The surface covered by this nanobody was mostly helical, mixing charged and hydrophobic side chains, and took in an adjoining loop. It belonged to a winged helix-turn-helix transcriptional regulator from a Geodermatophilaceae bacterium. Every structure and every verdict on binding here came from prediction, not measurement.

Target sequence: MRRPIGWWLKHLDGLLDLGFEATLGVQDVSRRQWQILNGLSEGTPPSELLASLTVFEESGGVHEALASLVERGWLHSGHRMDRNIGTAPADASDAPPIDATGTSRGETSETPLVELTNEGRRQHARIAEEIRAMRTSVTEGLSADDYRAVVTGLARMAENLERRLARSSR

Starting nanobody: QVQLVESGGGLVQAGGSLRLSCAASGFIDNIEYMAWYRQAPGKEREWVAAILYRSGLTKYADSVKGRFTISRDNAKNTVYLQMNSLKPEDTAVYYCYVPGSNLYWGQGTQVTVSA

The two are predicted to dock like this:
Amino acid sequence: MRRPIGWWLKHLDGLLDLGFEATLGVQDVSRRQWQILNGLSEGTPPSELLASLTVFEESGGVHEALASLVERGWLHSGHRMDRNIGTAPADASDAPPIDATGTSRGETSETPLVELTNEGRRQHARIAEEIRAMRTSVTEGLSADDYRAVVTGLARMAENLERRLARSSR
Amino acid sequence: QVQLVESGGGLVQAGGSLRLSCAASGFIDNIEYMAWYRQAPGKEREWVAAILYRSGLTKYADSVKGRFTISRDNAKNTVYLQMNSLKPEDTAVYYCYVPGSNLYWGQGTQVTVSA
């Protein structure tokens, strides 16, 4: 029995979410943990990365993910995240003494100083391959032309409906 | 592989309007939200506006609230930024950002607002 397009759209959308979450779950990695690992691996500055993940932040999720990655040894974290202040293991180059006021303006906006460890890089690469394998399985049996036709068809249908709905809301 | 391409930037007088668009190509799964960022010369990139993928809930930086409107077209993987009442301080390179299973940034489009 043939199912209508709307059933397939809802079903596939849900399965895509579940597939990604399941892949991360098998790796014992949350979505936020993955986004942090991937952003750092691609060279996104830490302050910019973390700010981008808190636009719609529910309380504490990004901070918990960061702490977990540090605890696992996948990230190094700077002391208080911002200049090796006060407790610098800096042997010499002597991080400038921090003022507790955090003059984030000029130079100290990098409150979290985080970077990938060698283990973090290895784990990122391993998990990236698992995600790639999952992603490849979604399009198994589809040619590039088939995939393009699906996307183009969906776009056309959405445009048609949007135009109809715009006329109805006059 | 996914590419984000912004367009619609340009030179405009203060008080004018521009509409930016950002088109995504390829398969993007697990999109959380779509957003616009901007970077003025010598400054850090800053968030401007965002729209949640599923609910359509929007948020704006205070500096643009009431003047800018973000919207999206899921069927085309496209996000828009309508910028009205532009000011010289809005001059920047504007970047599209889509956090999904990976984090995607566009190449940027220049917006210049003359006094």

The model could not place the starting nanobody on the target with confidence. Each candidate was made from the incumbent, the best design up to that point, and compared with it.

The first candidate, Asp29→Leu, ranked worse than the start. It traded a negative charge for a hydrophobic side chain in CDR1, the first of the nanobody's three binding loops. Neither design had a reliable pose, so no contact explained the drop.

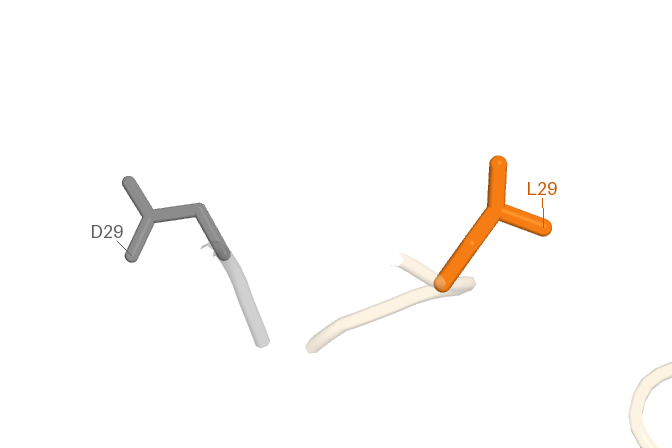
Binder mutation Asp29→Leu, with the old side chain gray and the new one orange; target residues, blue in close-ups, were too distant to draw here. The close-ups each come from a single predicted structure, whose polar contacts are dashed; the text follows the consensus of the predictions, so the two can differ.

Asn30→Gln + Ala50→Pro also ranked worse, and the start remained the incumbent. The pair lengthened an amide side chain in CDR1 and constrained the backbone in CDR2. With the placement still uncertain, the cause could not be traced.

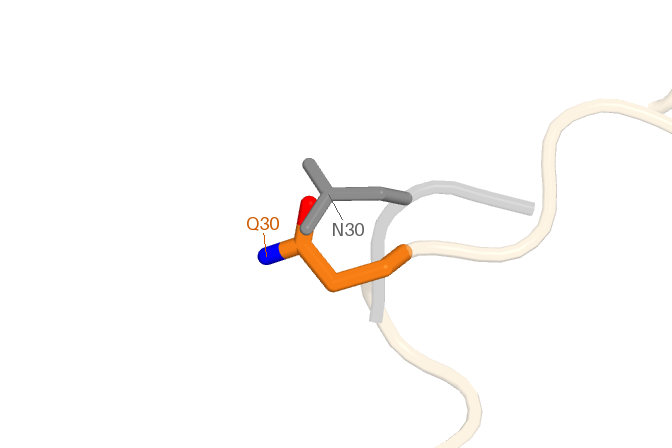
Binder mutation Asn30→Gln, with no target residue near enough to draw.

Leu57→Glu + Ser101→Phe ranked better and became the incumbent. A confident pose emerged, in which the binder's Phe101, in CDR3, lay against target Phe20, Trp34 and Ile131, while its Glu57, in CDR2, only grazed target Phe56. An aromatic ring can cover such a hydrophobic patch as serine cannot, which made Phe101 the likelier contributor, though neither mutation was tried alone.

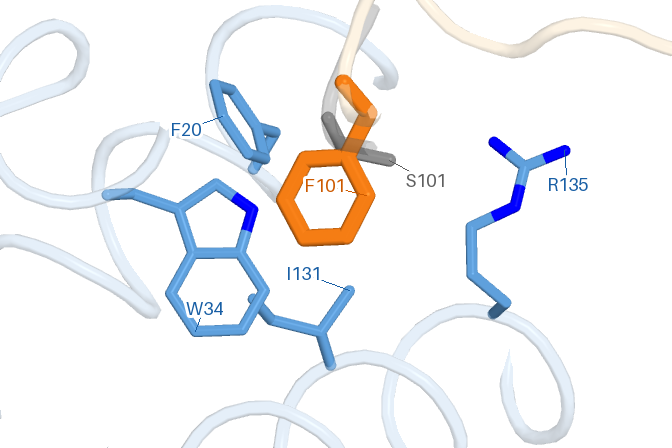
Binder mutation Ser101→Phe beside target Phe20, Trp34, Ile131 and Arg135.

With Asp29→Lys + Lys59→Arg, the nanobody was far less likely to bind, by the model. In the incumbent, Asp29 had formed a salt bridge with target Arg135, and CDR2's Lys59 had hydrogen-bonded to the backbone of target Val55 while resting on Phe56. The candidate had no dependable pose. Lysine facing Arg135 may have been repelled, or the broader arginine head may have fitted the target loop poorly.

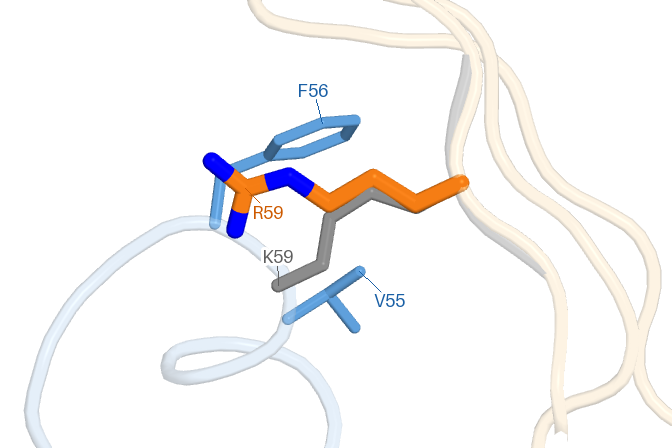
Binder mutation Lys59→Arg near target Val55 and Phe56.

Gly100→Tyr + Phe101→Lys ranked far worse. The binder's Gly100 had made a backbone hydrogen bond to target Gln35, next to the hydrophobic contacts of its own Phe101, and the altered nanobody could no longer be placed reliably. Tyrosine plausibly crowded this stretch of CDR3, while lysine put a charge where a ring had covered nonpolar surface.

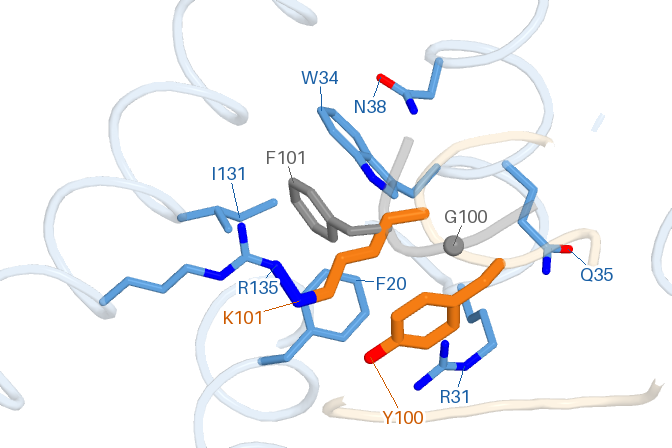
Binder mutations Gly100→Tyr + Phe101→Lys among target residues including Phe20, Trp34, Gln35 and Ile131.

The CDR2 pair Leu52→Val + Arg54→Ala ranked worse. Beforehand, binder Leu52 had leaned on target Phe56, and binder Arg54 had formed a salt bridge with target Asp13; afterwards the pose was uncertain. Valine has less reach than leucine and alanine has no charge, so either loss could have mattered.

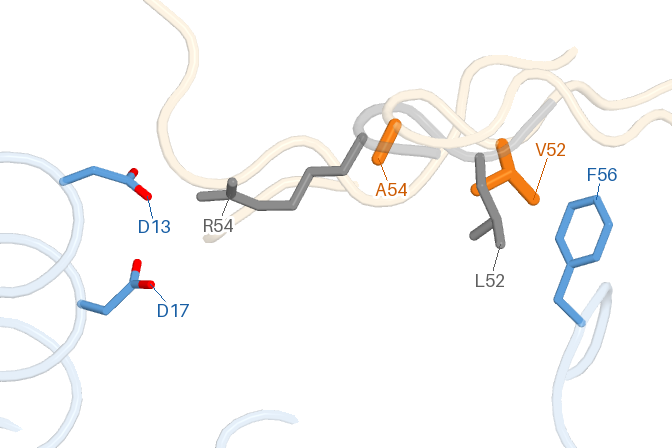
Binder mutations Leu52→Val + Arg54→Ala with target Asp13, Asp17 and Phe56.

At the same positions, Leu52→Tyr + Arg54→Gln likewise ranked worse. Tyrosine offered a ring to target Phe56, and glutamine could in principle hydrogen-bond to target Asp13, but no trustworthy pose supported either contact. Since both pairs removed the arginine and replaced the leucine, the two effects could not be separated.

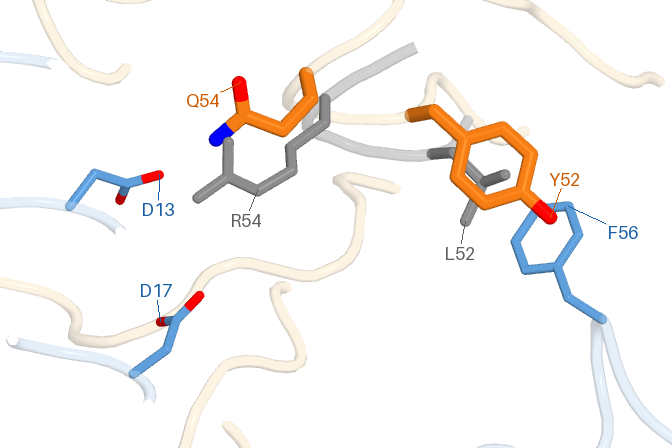
Binder mutations Leu52→Tyr + Arg54→Gln with target Asp13, Asp17 and Phe56.

Asn102→Leu + Leu103→Tyr made binding far less likely, by the model. In the incumbent's CDR3, Asn102 had hydrogen-bonded to target Asn38 and Leu103 had sat against target Gln35. Leucine's side chain cannot make that bond, and tyrosine may have been too large for the neighbouring space, though the candidate's placement was too doubtful to confirm either idea.

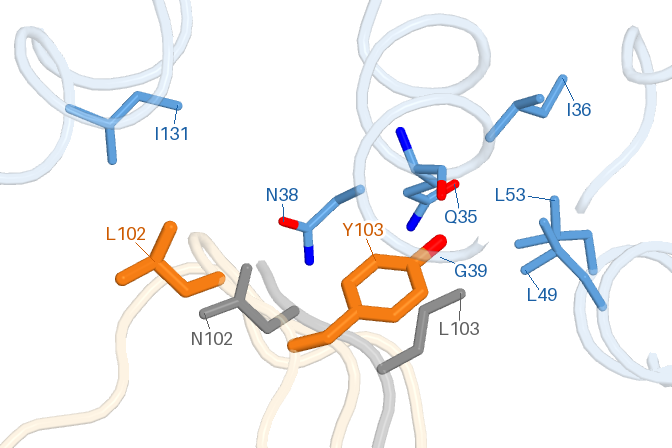
Binder mutations Asn102→Leu + Leu103→Tyr amid target residues including Gln35, Asn38, Leu49 and Leu53.

Glu32→Pro + Tyr33→Phe, in CDR1, ranked far worse. Binder Glu32 had formed salt bridges with target Arg31 and Arg32 and a hydrogen bond with Gln35. Binder Tyr33 had hydrogen-bonded to the backbone of target Ser52 and lain against Val55 and Phe56. The mutations removed both the carboxylate and the hydroxyl, and the confident pose vanished, suggesting that keeping an aromatic ring was not enough.

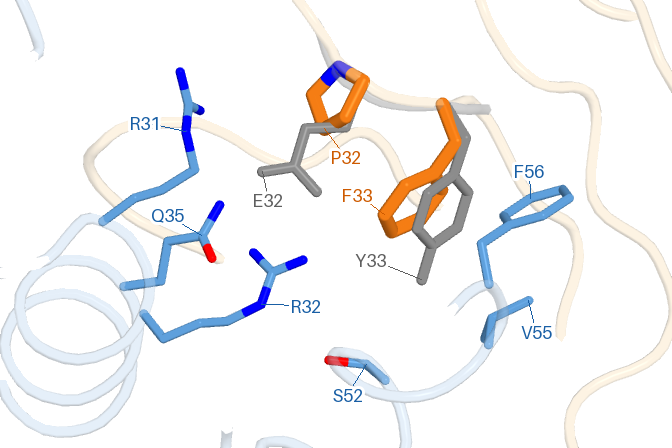
Binder mutations Glu32→Pro + Tyr33→Phe with target Arg31, Arg32, Gln35, Ser52, Val55 and Phe56.

Glu32→Tyr + Tyr33→Thr ranked far worse too, leaving the incumbent in place. Again no settled pose appeared. Tyrosine had no negative charge for the target's two arginines, and threonine was probably too short to reach target Val55 and Phe56. The pair of positions was thus sensitive even without a proline, although the share of each stayed unknown.

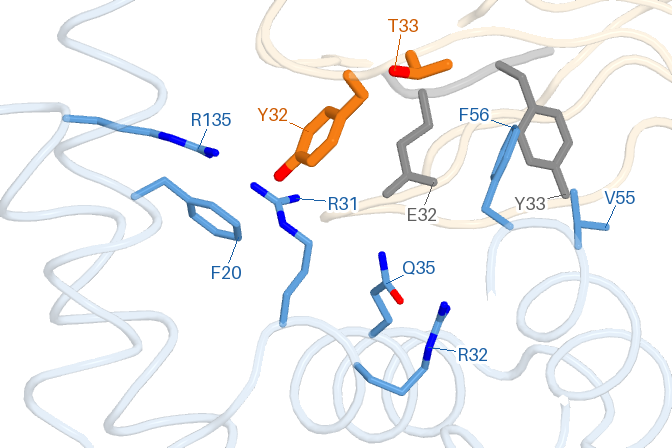
Binder mutations Glu32→Tyr + Tyr33→Thr near target residues including Arg31, Arg32, Val55 and Phe56.

Asn30→Gly, on its own, ranked better and was carried forward. The binder's Asn30 had hydrogen-bonded to target Asp17, whereas glycine bonded through its backbone to target Arg31. Binder Phe101 shifted as well, gaining target Arg31 and leaving Trp34 and Ile131. Removing the side chain probably let CDR1 settle closer to the target, or adopt a shape that larger residues disfavor.

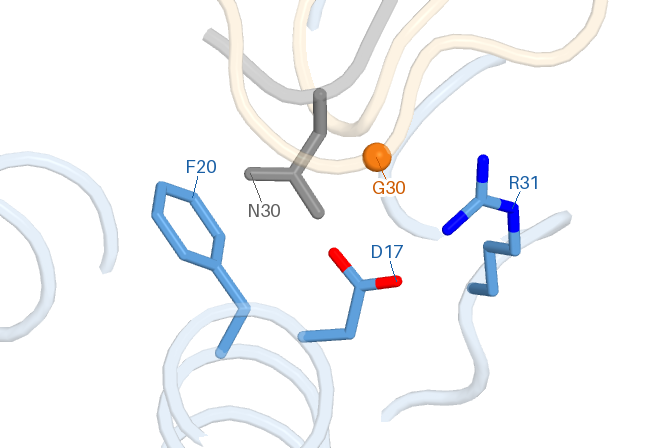
Binder mutation Asn30→Gly beside target Asp17, Phe20 and Arg31.

Arg54→Glu left the ranking essentially unchanged and was not kept. In the new incumbent, Arg54 no longer held target Asp13 or any other steady partner, and glutamate found none either. Elsewhere, binder Asn102 lost its packing against target Asn38. Tolerance of a charge reversal suggested that position 54 contributed little in this pose.

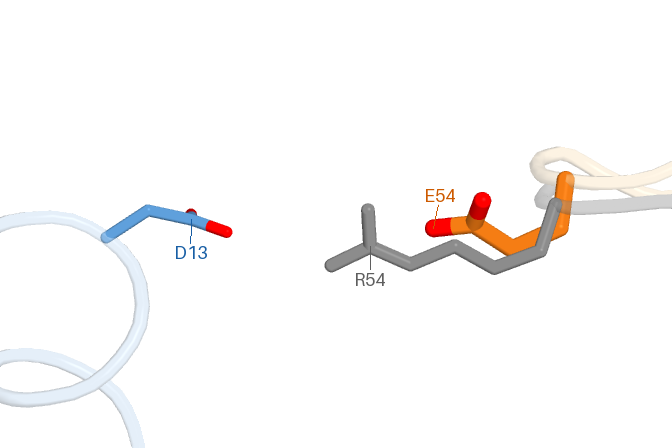
Binder mutation Arg54→Glu with target Asp13.

Asp29→Leu + Leu52→Arg was more likely to bind, by the model, and took over as incumbent. Binder Asp29, which by then rested on target Phe20 without its earlier salt bridge, gave way to a leucine against target Leu16, a natural hydrophobic match. Binder Arg52 preserved the packing on target Phe56 and added a hydrogen bond to its backbone. Asp29→Leu had ranked worse in the starting nanobody, so either its value depended on the changed background or Arg52 supplied the gain.

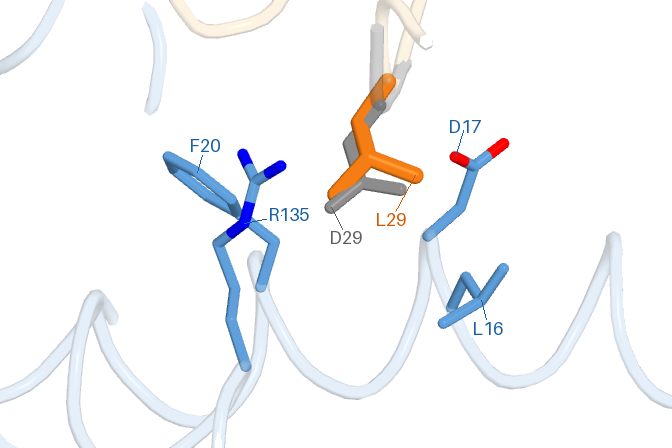
Binder mutation Asp29→Leu among target Leu16, Asp17, Phe20 and Arg135.

Gly100→Pro + Phe101→Val ranked far worse. Proline touched target Gln35, Leu49 and Leu53 but lacked glycine's backbone hydrogen bond to Gln35. Phenylalanine had covered target Asp17, Phe20, Glu21 and Arg31; valine kept only Phe20 of these, adding contact with Gln35 and a backbone bond to Asn38. Binder Asn102 also lost a hydrogen bond to target Trp34. The new contacts apparently could not make up for a reshaped CDR3 without its ring.

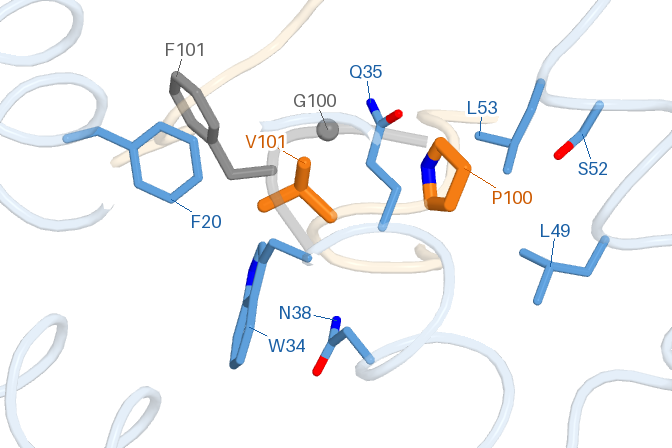
Binder mutations Gly100→Pro + Phe101→Val with target residues including Phe20, Gln35, Asn38, Leu49 and Leu53.

The single mutation Ala50→Phe left the nanobody far less likely to bind, by the model. Alanine had already touched target Phe56. The ring reached both Phe56 and its neighbour Val55, and binder Lys59 gained packing on Val55 too. These contacts did not explain the drop; one possibility was that the added bulk strained an already snug fit.

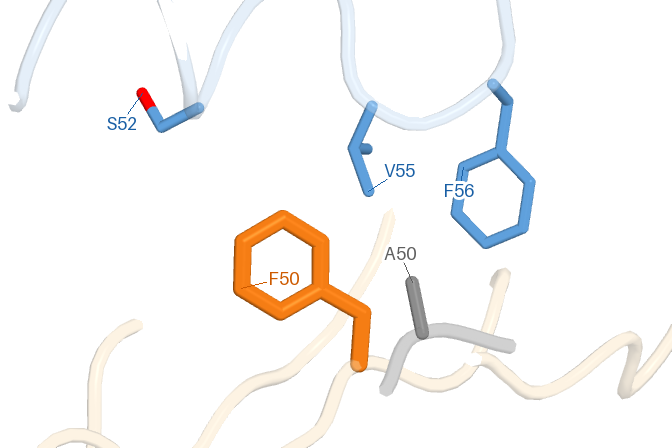
Binder mutation Ala50→Phe beside target Ser52, Val55 and Phe56.

Phe27→Pro + Gly30→Phe ranked far worse. In CDR1, Phe27 had lain against target Leu16, while proline had no lasting partner. Binder Phe30 pressed on target Asp17, Phe20 and Arg31, but at the expense of the backbone hydrogen bonds that glycine was by then making to Asp17 and Arg31. Binder Leu29, Glu32 and Phe101 each lost packing as well, consistent with a displaced CDR1.

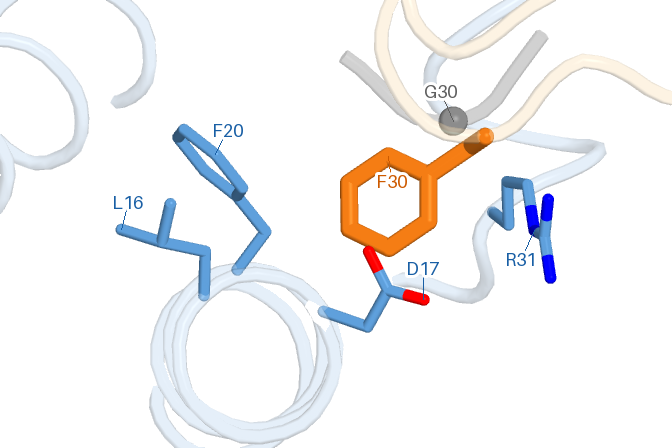
Binder mutation Gly30→Phe with target Leu16, Asp17, Phe20 and Arg31.

Gly30→Asn + Leu103→Val also ranked far worse. The restored asparagine bonded to target Asp17 but not Arg31, and valine met target Leu49 where leucine had met Gln35. Although contacts appeared elsewhere, binder Phe27 and Leu29 both came away from target Leu16, and binder Phe101 from target Asp17. This agreed with the earlier preference for glycine, but valine may have shared the blame.

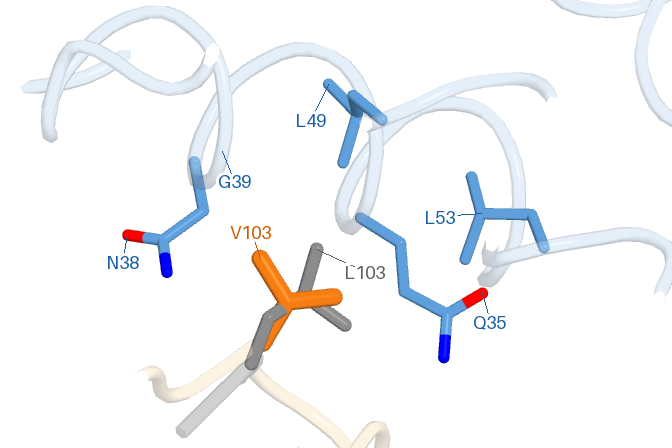
Binder mutation Leu103→Val near target Gln35, Asn38, Gly39, Leu49 and Leu53.

Phe27→Ser + Pro99→Asn ranked better, and both mutations were kept. Serine exchanged the ring's contact with target Leu16 for a hydrogen bond to target Arg135. In CDR3, asparagine hydrogen-bonded to target Gln35, where proline had made no steady contact. Binder Leu29, Gly100 and Leu103 gained contacts with target Arg135, Arg31 and Leu53, respectively, while binder Glu32 lost its bond to target Gln35 and binder Trp105 left target Glu48. Both small polar residues seemed to suit their partners, and neither could be credited alone.

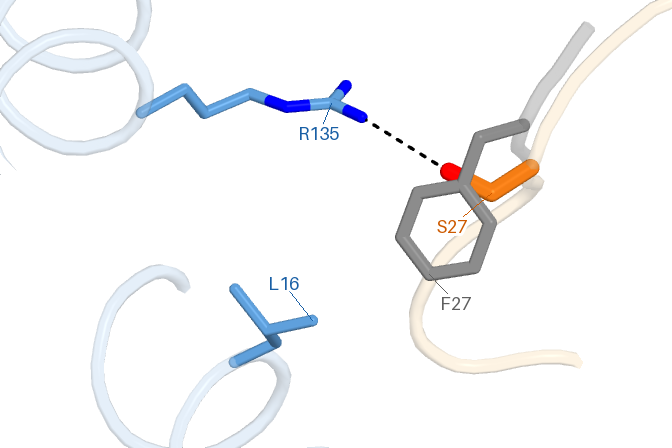
Binder mutation Phe27→Ser with target Leu16 and Arg135.

That candidate was the best overall, ranking far better than the start and having a confident predicted interface. It carried Phe27→Ser + Asp29→Leu + Asn30→Gly + Leu52→Arg + Leu57→Glu + Pro99→Asn + Ser101→Phe.

Final nanobody: QVQLVESGGGLVQAGGSLRLSCAASGSILGIEYMAWYRQAPGKEREWVAAIRYRSGETKYADSVKGRFTISRDNAKNTVYLQMNSLKPEDTAVYYCYVNGFNLYWGQGTQVTVSA

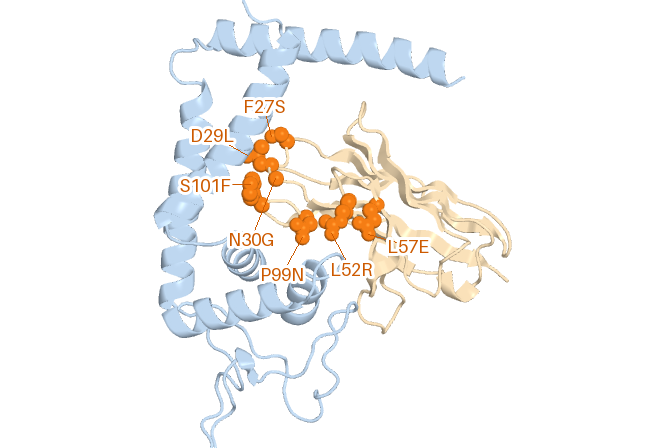
The whole final complex, with the target pale blue, the binder pale orange and side chains that differ from the start as orange spheres.

On the target's helices, the predictions favored close backbone contact flanked by well-matched side chains. That meant glycine at binder positions 30 and 100, together bonding to target Asp17, Arg31 and Gln35, an acid at 32 facing target Arg31 and Arg32, and an aromatic ring at 101 over target Phe20 and Arg31. Around these, the best design had small polar residues at 27, 99 and 102 for target Arg135, Gln35 and Trp34, and leucines at 29 and 103 for target Leu16 and Leu53. Only Gly30 earned its place through a single mutation; the other preferences rested on paired changes and modelled contacts.

At the target's Val55 and Phe56, the predictions favored side chains that could both pack against the loop and hydrogen-bond to nearby backbone, namely binder Tyr33, Arg52 and Lys59, with a small alanine at 50. The binder's framework added Trp47 against target Val55 and an Arg45 salt bridge to target Glu48, though neither was varied, while binder position 54 tolerated either charge once it had lost its partner. The predictions disfavored bulk at binder positions 30, 50 and 100, and candidates that gave up Glu32 and Tyr33, Phe101, or Asn102 and Leu103. Extra packing alone was a poor guide to predicted binding, especially where it displaced a backbone hydrogen bond.